# Interface edits in an antibody Fv against bovine NFATC1

Target, from bovine nuclear factor of activated T-cells, cytoplasmic 1 (NFATC1): PSLPALDWQLPSHSGPYELRIEVQPKSHHRAHYETEGSRGAVKASAGGHPSVQLHGYVESEPLTLQLFIGTADDRLLRPHAFYQVHRITGKTVSTASHEAVVCSTKVLEIPLLPENNMRATIDCAGILKLRNSDIELRKGETDIGRKNTRVRLVFRVHIPQPNGRTLSLQVASNPIECSQRSA

Starting Fv: VH: QVQLQESGPGLVKPSETLSLTCTVSGGSISSYFWHWVRQAPGKGLEWLGIIWVAGEEDYNTPFTSRLTISVDTSKNQFSLKLSSVTAADTAVYYCARGGYRSDWHMYFDYWGQGTLVTVSS VL: EIVLTQSPDFQSVTPKEKVTITCRASQSIHSQIHWYQQKPDQSPKLLIKAASKSFSGIPSRFSGSGSGTDFTLTINSLEAEDAATYYCHQYLSFPWTFGQGTKLEIK

Modelled complex:
Amino acid sequence: PSLPALDWQLPSHSGPYELRIEVQPKSHHRAHYETEGSRGAVKASAGGHPSVQLHGYVESEPLTLQLFIGTADDRLLRPHAFYQVHRITGKTVSTASHEAVVCSTKVLEIPLLPENNMRATIDCAGILKLRNSDIELRKGETDIGRKNTRVRLVFRVHIPQPNGRTLSLQVASNPIECSQRSA
Amino acid sequence: QVQLQESGPGLVKPSETLSLTCTVSGGSISSYFWHWVRQAPGKGLEWLGIIWVAGEEDYNTPFTSRLTISVDTSKNQFSLKLSSVTAADTAVYYCARGGYRSDWHMYFDYWGQGTLVTVSS
Amino acid sequence: EIVLTQSPDFQSVTPKEKVTITCRASQSIHSQIHWYQQKPDQSPKLLIKAASKSFSGIPSRFSGSGSGTDFTLTINSLEAEDAATYYCHQYLSFPWTFGQGTKLEIK
Repeated sequence: PSLPALDWQLPSHSGPYELRIEVQPKSHHRAHYETEGSRGAVKASAGGHPSVQLHGYVESEPLTLQLFIGTADDRLLRPHAFYQVHRITGKTVSTASHEAVVCSTKVLEIPLLPENNMRATIDCAGILKLRNSDIELRKGETDIGRKNTRVRLVFRVHIPQPNGRTLSLQVASNPIECSQRSA
Repeated sequence: QVQLQESGPGLVKPSETLSLTCTVSGGSISSYFWHWVRQAPGKGLEWLGIIWVAGEEDYNTPFTSRLTISVDTSKNQFSLKLSSVTAADTAVYYCARGGYRSDWHMYFDYWGQGTLVTVSS
Repeated sequence: EIVLTQSPDFQSVTPKEKVTITCRASQSIHSQIHWYQQKPDQSPKLLIKAASKSFSGIPSRFSGSGSGTDFTLTINSLEAEDAATYYCHQYLSFPWTFGQGTKLEIK
């Protein structure tokens, strides 16, 4: 069966399982623009990066944690029209990751390992501001990208069940302001 | 049965580029992680880097400026280029298969037989 | 960078004996460690994954244990064919690193 669309509202807790953000991102992260170099990974408070953990999972198989950039100011959580996740590489990044595209939204795939208690450190995720030419506005949206600068990190995990079905969980971070600020 | 085989020149001059290719047979290169690991004579194993089928790479820190790993899915091959070599780069070079894309265990379950590359004038 | 320090560097052993090899990580790696065996002039071979789980086809005399920073590979009743160098390998964070190796020889 197909996985839930990225704009479906999913719980963070179901049965024995809970997907939690153990360390939240900072409330501000300057996104890089298409014409700039990367602005680095999203950070937590001084000295760290966000972390996410799946609680209640007792199986031995690794799972994939999905990360995409979602809305912060909408009534419903959905992929952000103006920002996308971007994979960060280099010597400051210790976490393996892979980029994928799901219905025009970039999704970062990150391991959740039983041998690490299903906890992932998010040191591999940056935020890209899309060019106006690359923005596909949804029904009812306007070109107000300069004012729609708040995002959330949205994490998903899909847990295979013995009956062949998949249980899907989602959790969103505290809002992150991505606009450039005056010094 | 999946098999990996390294190929390339066994002798490279200092300051030049070491270039190796790993040919994968008995299985598809797609949907797996691929690695290069080397071993200097009489020394231990050293992980060099990883590549995804989509061409996303991560390298061991001292090699970030000199090392390129690439994939050619049409030939079922992945490659290593190490520029500006010195005698310290003399080693047996192994290619290795990592985990399947959705299986993040990252163990090296298949290895090539290794190829010695000597850096000498 | 996470440093893995193995003990001993070298050990001369008698068949049928129990052999213990240790690997100490410079910081907690939870259980994100694999063990490899490398016989002379051969490629490495996976023995133990995720600290304690035997890889397919590996003789039951090989076992792994530990978590955090201290890990052990044990060979119960050593066989002559077990003469090799053994490496631990962490995959918690880049760069991934190997221990320096433990060479076992048969007396």

The modelled site on the target comprised Ser60, Pro62 to Thr64, Arg87, Thr89, Val93 to Glu99, Glu109 to Pro111, Leu113, Glu115, Asn116 and Arg119, spread over strands and loops. Residues were numbered sequentially along each chain, not by an antibody scheme.

All structures and outcomes came from computational predictions assessed at the interface, not from measurements. Each mutant was built on and compared with the reference, the best design up to that point. The first reference was the starting Fv, which could not be placed reliably on the target.

## 1. Light-chain Phe94Val

Light-chain Phe94, in CDR-L3, had no assignable contacts in the reference. The Phe94Val variant was dropped, with a prediction that it probably bound the target worse. It also lacked a reliable pose, so no contact could explain the result.

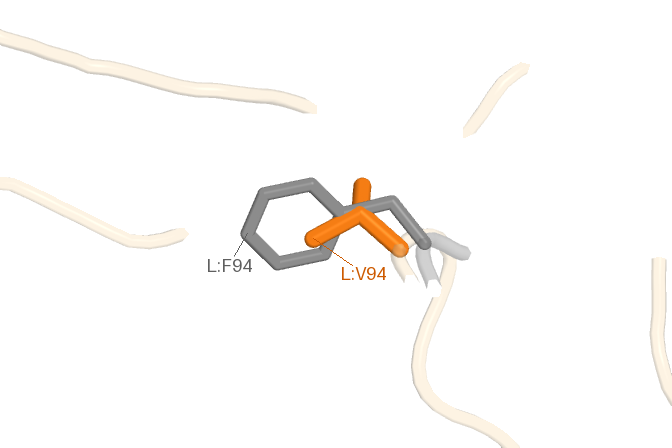
Light-chain Phe94Val, with the old binder overlaid on the new pose, the old side chain gray and the new one orange; target residues, otherwise blue, are too distant to appear. Only one of the repeated predictions is pictured each time, with dashes for its possible hydrogen bonds; a bond that most other predictions lack is treated as absent in the text.

## 2. Light-chain Ser31Tyr and Phe94Met

This mutant put an aromatic ring in CDR-L1 and a flexible side chain in CDR-L3, where neither old residue had known partners. Our calculations indicated that the pair probably disfavored complex formation, and it was set aside. Placement remained uncertain, leaving the cause unclear.

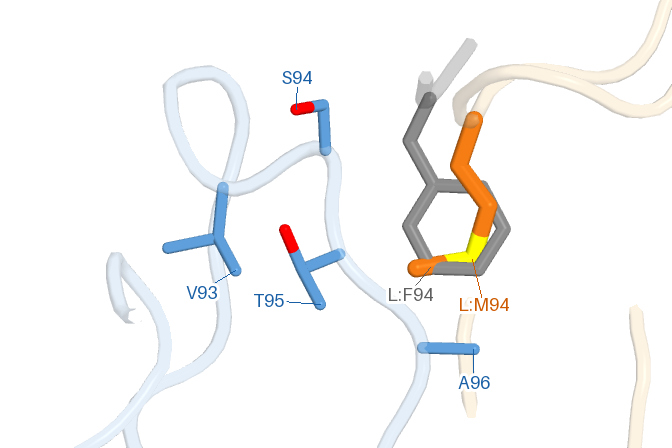
Light-chain Phe94Met with target Val93, Ser94, Thr95 and Ala96.

## 3. Light-chain Ala50His

Light-chain Ala50, a small CDR-L2 residue with undetermined contacts, became a larger, polar histidine. For predicted binding, Ala50His was probably detrimental, and the starting Fv remained the reference. Again there was no dependable pose to interpret.

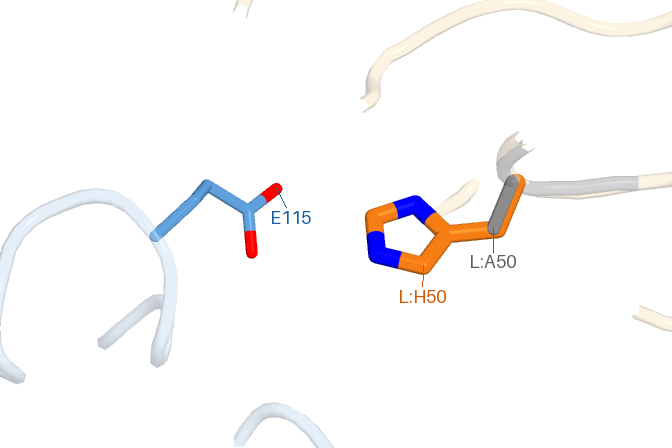
Light-chain Ala50His with target Glu115, the old binder overlaid on the new pose.

## 4. Light-chain Leu92Tyr and Phe94Leu

Both edits fell in CDR-L3, at positions without established contacts. The variant was a keeper, predicted to bind the target far better, and became the reference.

The Fv now adopted a defined pose. Light-chain Leu94 lay against target Ser94, and their backbones shared a hydrogen bond, while light-chain Tyr92 only grazed target Ser94 and Asn116. Leucine may have suited this close approach better than phenylalanine, valine or methionine, but those were never paired with light-chain Tyr92, so neither edit could take sole credit.

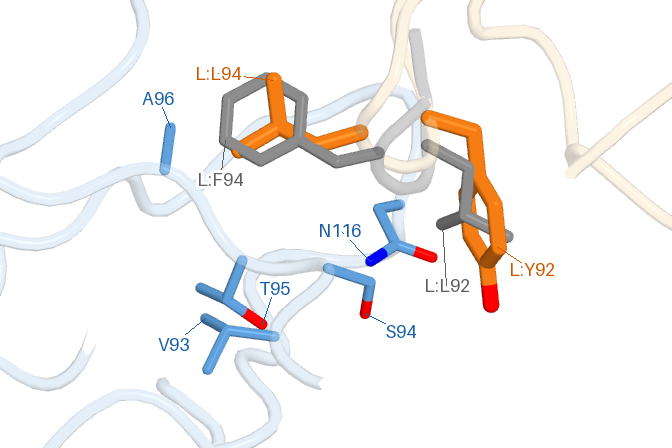
Light-chain Phe94Leu and Leu92Tyr with target Val93 to Ala96 and Asn116.

## 5. Heavy-chain Glu57Ser

Heavy-chain Glu57, in CDR-H2, made only marginal contact with target Arg87. Our calculations indicated that Glu57Ser favored complex formation, and it was carried forward.

The serine just brushed target Arg87 and Thr89, which did not explain the gain. One possibility was that removing the charge between heavy-chain Glu56 and Asp58 eased repulsion within the loop.

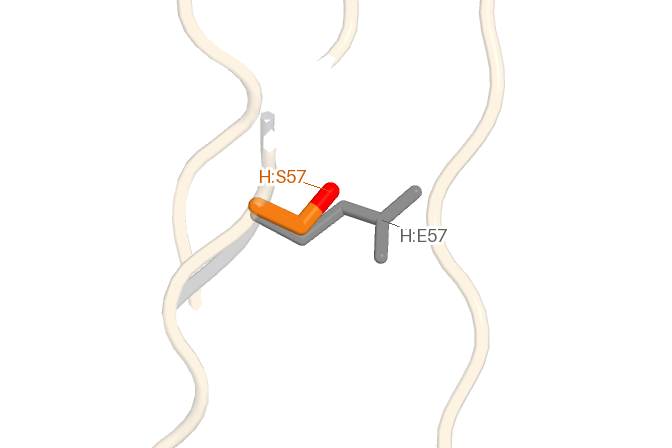
Heavy-chain Glu57Ser, with no target residue near enough to be drawn.

## 6. Light-chain His30Tyr, Ser31Thr, Ala50Tyr and Lys53Ser

In CDR-L1, light-chain His30 hydrogen-bonded to target Asn116, and Ser31 grazed target Glu115. In CDR-L2, light-chain Ala50 and Lys53 just reached target Glu115 and Ser60, respectively. For predicted binding, the combination was detrimental and was not kept.

Light-chain Tyr30 rested on target Asn116 and hydrogen-bonded to Arg119. Light-chain Thr31 and Tyr50 stayed marginal, and Ser53 had no persistent contact. Hydrogen bonds appeared from the heavy-chain Ser57 backbone to target Arg87 and from heavy-chain His105 to target Glu115, but light-chain Tyr91 lost its packing against target Leu113. That hydrophobic loss may have outweighed the polar gains.

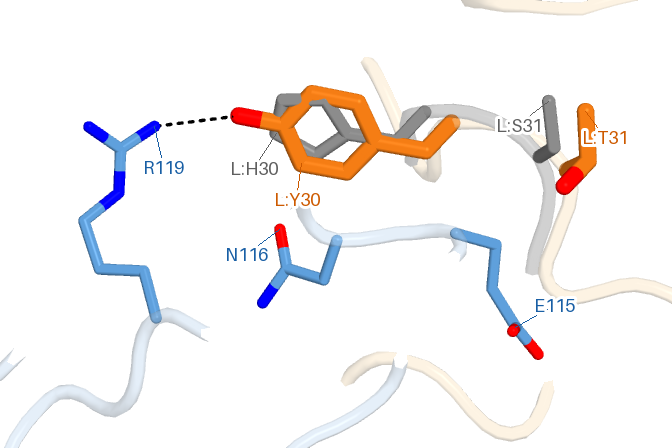
Light-chain His30Tyr and Ser31Thr with target Glu115, Asn116 and Arg119.

## 7. Heavy-chain Glu56Leu, Ser57Leu and Ser102Asn, with light-chain Tyr91Met

Heavy-chain Glu56 lay against target Arg87, His98 and Glu99 and hydrogen-bonded to the Glu99 backbone. Heavy-chain Ser57 brushed target Arg87 and Thr89, and Ser102 in CDR-H3 brushed target Thr64. Light-chain Tyr91, in CDR-L3, packed against target Leu113 and Glu115 and hydrogen-bonded to the latter. The variant was dropped, being predicted to bind far worse.

No reliable pose remained. Losing the hydrogen-bonding groups of the glutamate and tyrosine was a plausible cause, although the edits could not be separated.

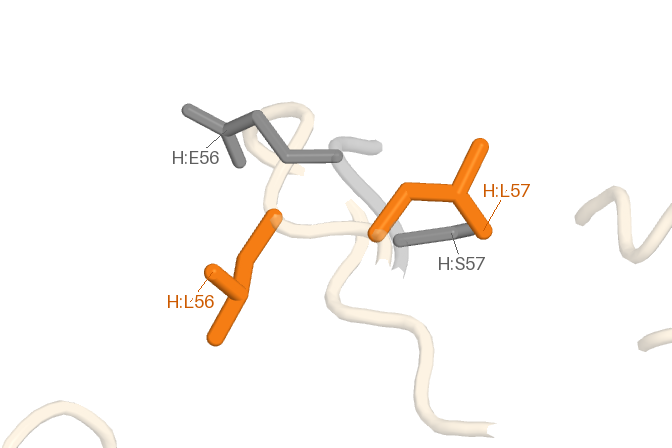
Heavy-chain Glu56Leu and Ser57Leu, the old binder overlaid on the new pose, with no target residue in drawing range.

## 8. Heavy-chain Asp58Ile, with light-chain His30Thr and Tyr91Val

Heavy-chain Asp58, in CDR-H2, formed a salt bridge with target Arg87. Light-chain His30 hydrogen-bonded to target Asn116, and light-chain Tyr91 engaged target Leu113 and Glu115. Our calculations indicated that these edits strongly disfavored complex formation, so the reference stood.

The Fv could no longer be placed with confidence. Isoleucine cannot form a salt bridge, and valine lacks the reach and hydroxyl of tyrosine. This mutant and the previous one both replaced light-chain Tyr91, suggesting its importance without isolating it.

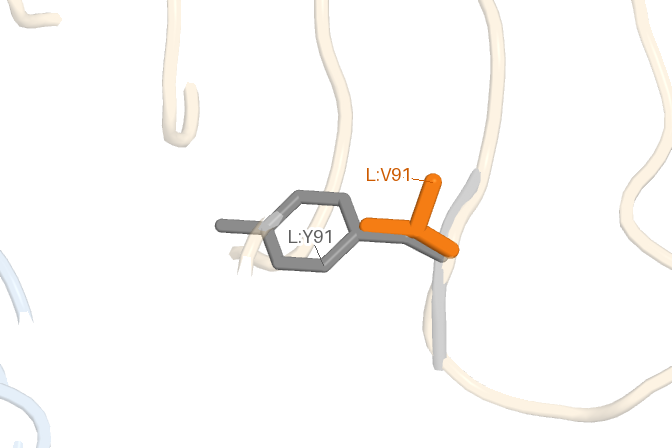
Light-chain Tyr91Val, the old binder overlaid on the new pose, with no target residue close enough to show.

## 9. Heavy-chain Glu56Asn

Heavy-chain Glu56 contacted target Arg87, His98 and Glu99, bonding to the Glu99 backbone while sitting near that residue's like charge. For predicted binding, Glu56Asn was about neutral and was not adopted.

Asparagine kept the hydrogen bond and the packing against target Arg87 and His98. Relief of the repulsion may have been offset by lost packing against target Glu99.

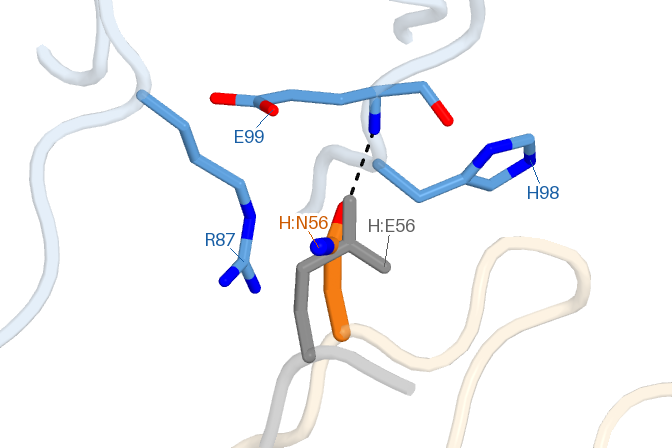
Heavy-chain Glu56Asn with target Arg87, His98 and Glu99.

## 10. Heavy-chain Glu56Asp

This edit shortened the same side chain, which spanned target Arg87, His98 and Glu99, while preserving its charge. The Glu56Asp variant brought no clear predicted gain or loss, and glutamate stayed.

Aspartate packed only against target Arg87 but retained both the bond to the Glu99 backbone and the nearby like charge. The heavy-chain Ser57 backbone gained a hydrogen bond to target Arg87. Across all three residues at heavy-chain position 56, the shared hydrogen bond seemed to matter more than length or charge.

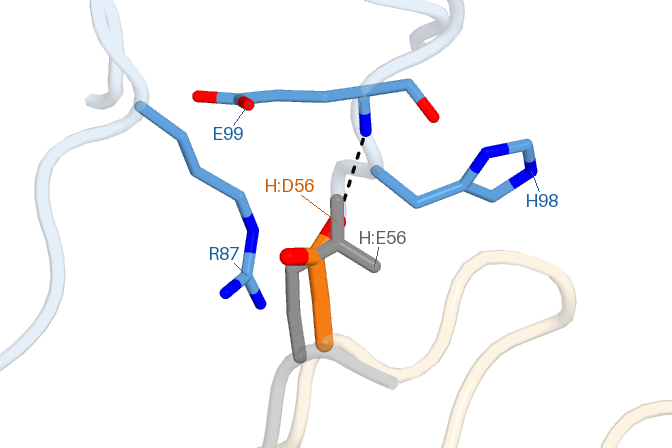
Heavy-chain Glu56Asp with target Arg87, His98 and Glu99.

## 11. Heavy-chain Trp52Tyr, Val53His and Ala54Ser, with light-chain His30Tyr

In CDR-H2, heavy-chain Trp52 covered target Ala96 and His98, heavy-chain Val53 had no lasting contact, and Ala54 grazed target Glu99. Light-chain His30 hydrogen-bonded to target Asn116. Our calculations indicated that the set favored complex formation, and this mutant became the reference.

Heavy-chain Tyr52 preserved the aromatic packing, while His53 and Ser54 both settled against target His98, the histidine adding a hydrogen bond. Light-chain Tyr30 rested on target Asn116 and bonded to Arg119. Further hydrogen bonds joined the heavy-chain Ser57 backbone to target Arg87, the backbones of light-chain Ser31 and target Glu115, and light-chain Gln32 to target Asn116.

Closer enclosure of target His98 plausibly helped, though no edit was isolated. Light-chain Tyr30 had made the same contacts in mutant 6, so those did not guarantee a gain.

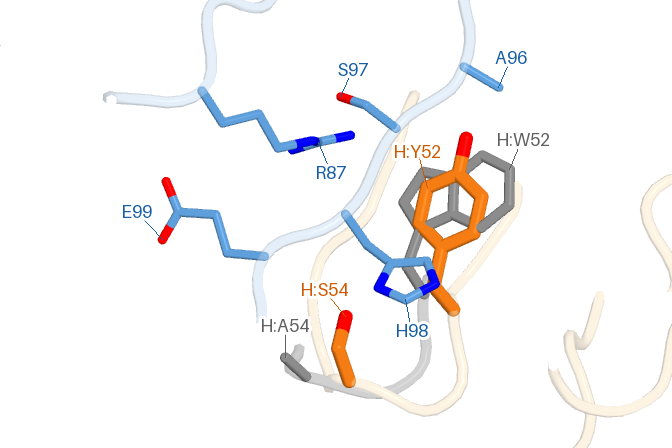
Heavy-chain Trp52Tyr and Ala54Ser with target Arg87 and Ala96 to Glu99.

## 12. Heavy-chain His53Tyr

Heavy-chain His53 both packed against and hydrogen-bonded to target His98. For predicted binding, His53Tyr was roughly neutral, and histidine was retained.

Tyrosine stayed against target His98 but bonded to Glu109 instead. Light-chain Ser31 lost its backbone bond to target Glu115, and light-chain Gln32 its packing against target Asn116. Either polar ring appeared to serve here.

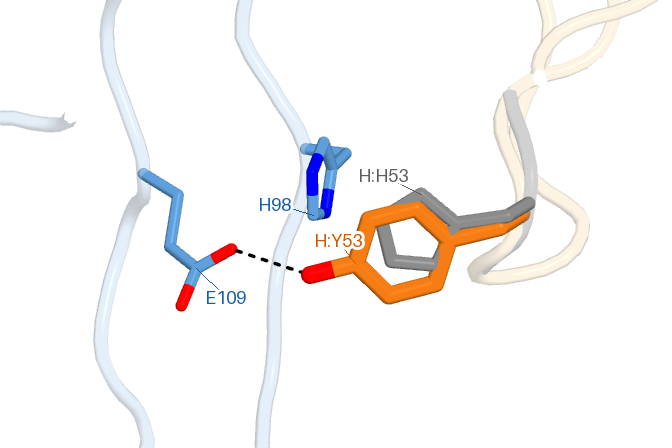
Heavy-chain His53Tyr with target His98 and Glu109.

## 13. Light-chain Ala50Ile

Light-chain Ala50 only skimmed target Glu115. The Ala50Ile variant was predicted to bind about equally well and was not carried forward.

Isoleucine packed against target Glu115, and heavy-chain Ser54 and His105 gained hydrogen bonds to target His98 and Glu115, respectively. However, light-chain Tyr30 lost its bond to target Arg119, and light-chain Ser31 and Gln32 lost the same contacts as in mutant 12. The gains and losses apparently cancelled.

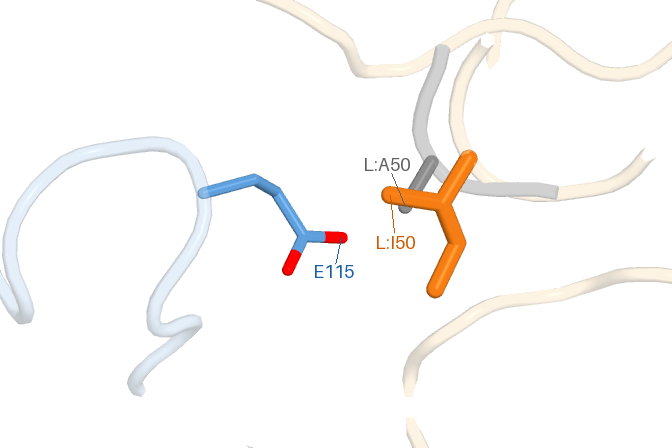
Light-chain Ala50Ile with target Glu115.

## 14. Heavy-chain Tyr52Glu

Heavy-chain Tyr52 lay against target Ala96 and His98. Our calculations indicated that Tyr52Glu strongly disfavored complex formation, and it was rejected.

This single edit left the pose unresolved. Since tryptophan and tyrosine had both packed here, the patch probably needed a broad aromatic face, which a charged glutamate could not supply.

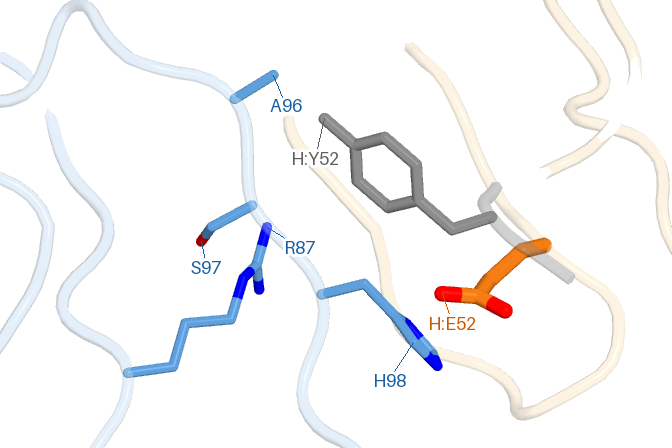
Heavy-chain Tyr52Glu with target Arg87, Ala96, Ser97 and His98.

## The best design and what the predictions favored

Mutant 11 ranked highest and was predicted to bind far better than the starting Fv. It carried heavy-chain Trp52Tyr, Val53His, Ala54Ser and Glu57Ser, with light-chain His30Tyr, Leu92Tyr and Phe94Leu.

Final Fv: VH: QVQLQESGPGLVKPSETLSLTCTVSGGSISSYFWHWVRQAPGKGLEWLGIIYHSGESDYNTPFTSRLTISVDTSKNQFSLKLSSVTAADTAVYYCARGGYRSDWHMYFDYWGQGTLVTVSS VL: EIVLTQSPDFQSVTPKEKVTITCRASQSIYSQIHWYQQKPDQSPKLLIKAASKSFSGIPSRFSGSGSGTDFTLTINSLEAEDAATYYCHQYYSLPWTFGQGTKLEIK

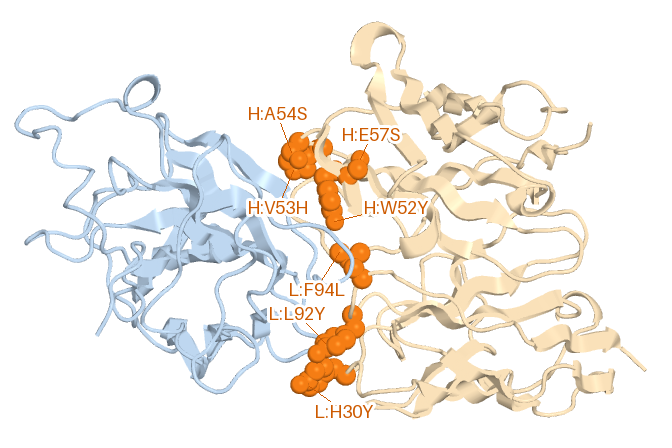
The whole final complex, with the target pale blue, the binder pale orange and side chains that differ from the start as orange spheres.

Around target His98, the predictions favored rings: an aromatic at heavy-chain position 52 and histidine or tyrosine at 53. The unedited heavy-chain Phe33 and Trp104 completed this cluster, the latter also covering target Glu109 to Pro111. Near target Arg87 and Glu99, the favored heavy-chain pattern was a hydrogen-bonding side chain at 56, serine over glutamate at 57, and a salt-bridging aspartate at 58.

On the light chain, the evidence came mostly from combined edits. It favored Tyr91 against target Leu113 and Glu115, and light-chain Leu94 beside target Ser94, accompanied by light-chain Tyr92. Light-chain positions 30 to 32 supplied polar partners for target Glu115, Asn116 and Arg119.

The predictions argued against an acid at heavy-chain 52, and against combinations that traded light-chain Tyr91 and the polar CDR-H2 contacts for aliphatic side chains. Extra bulk at light-chain 50 brought no predicted benefit in any mutant that included it.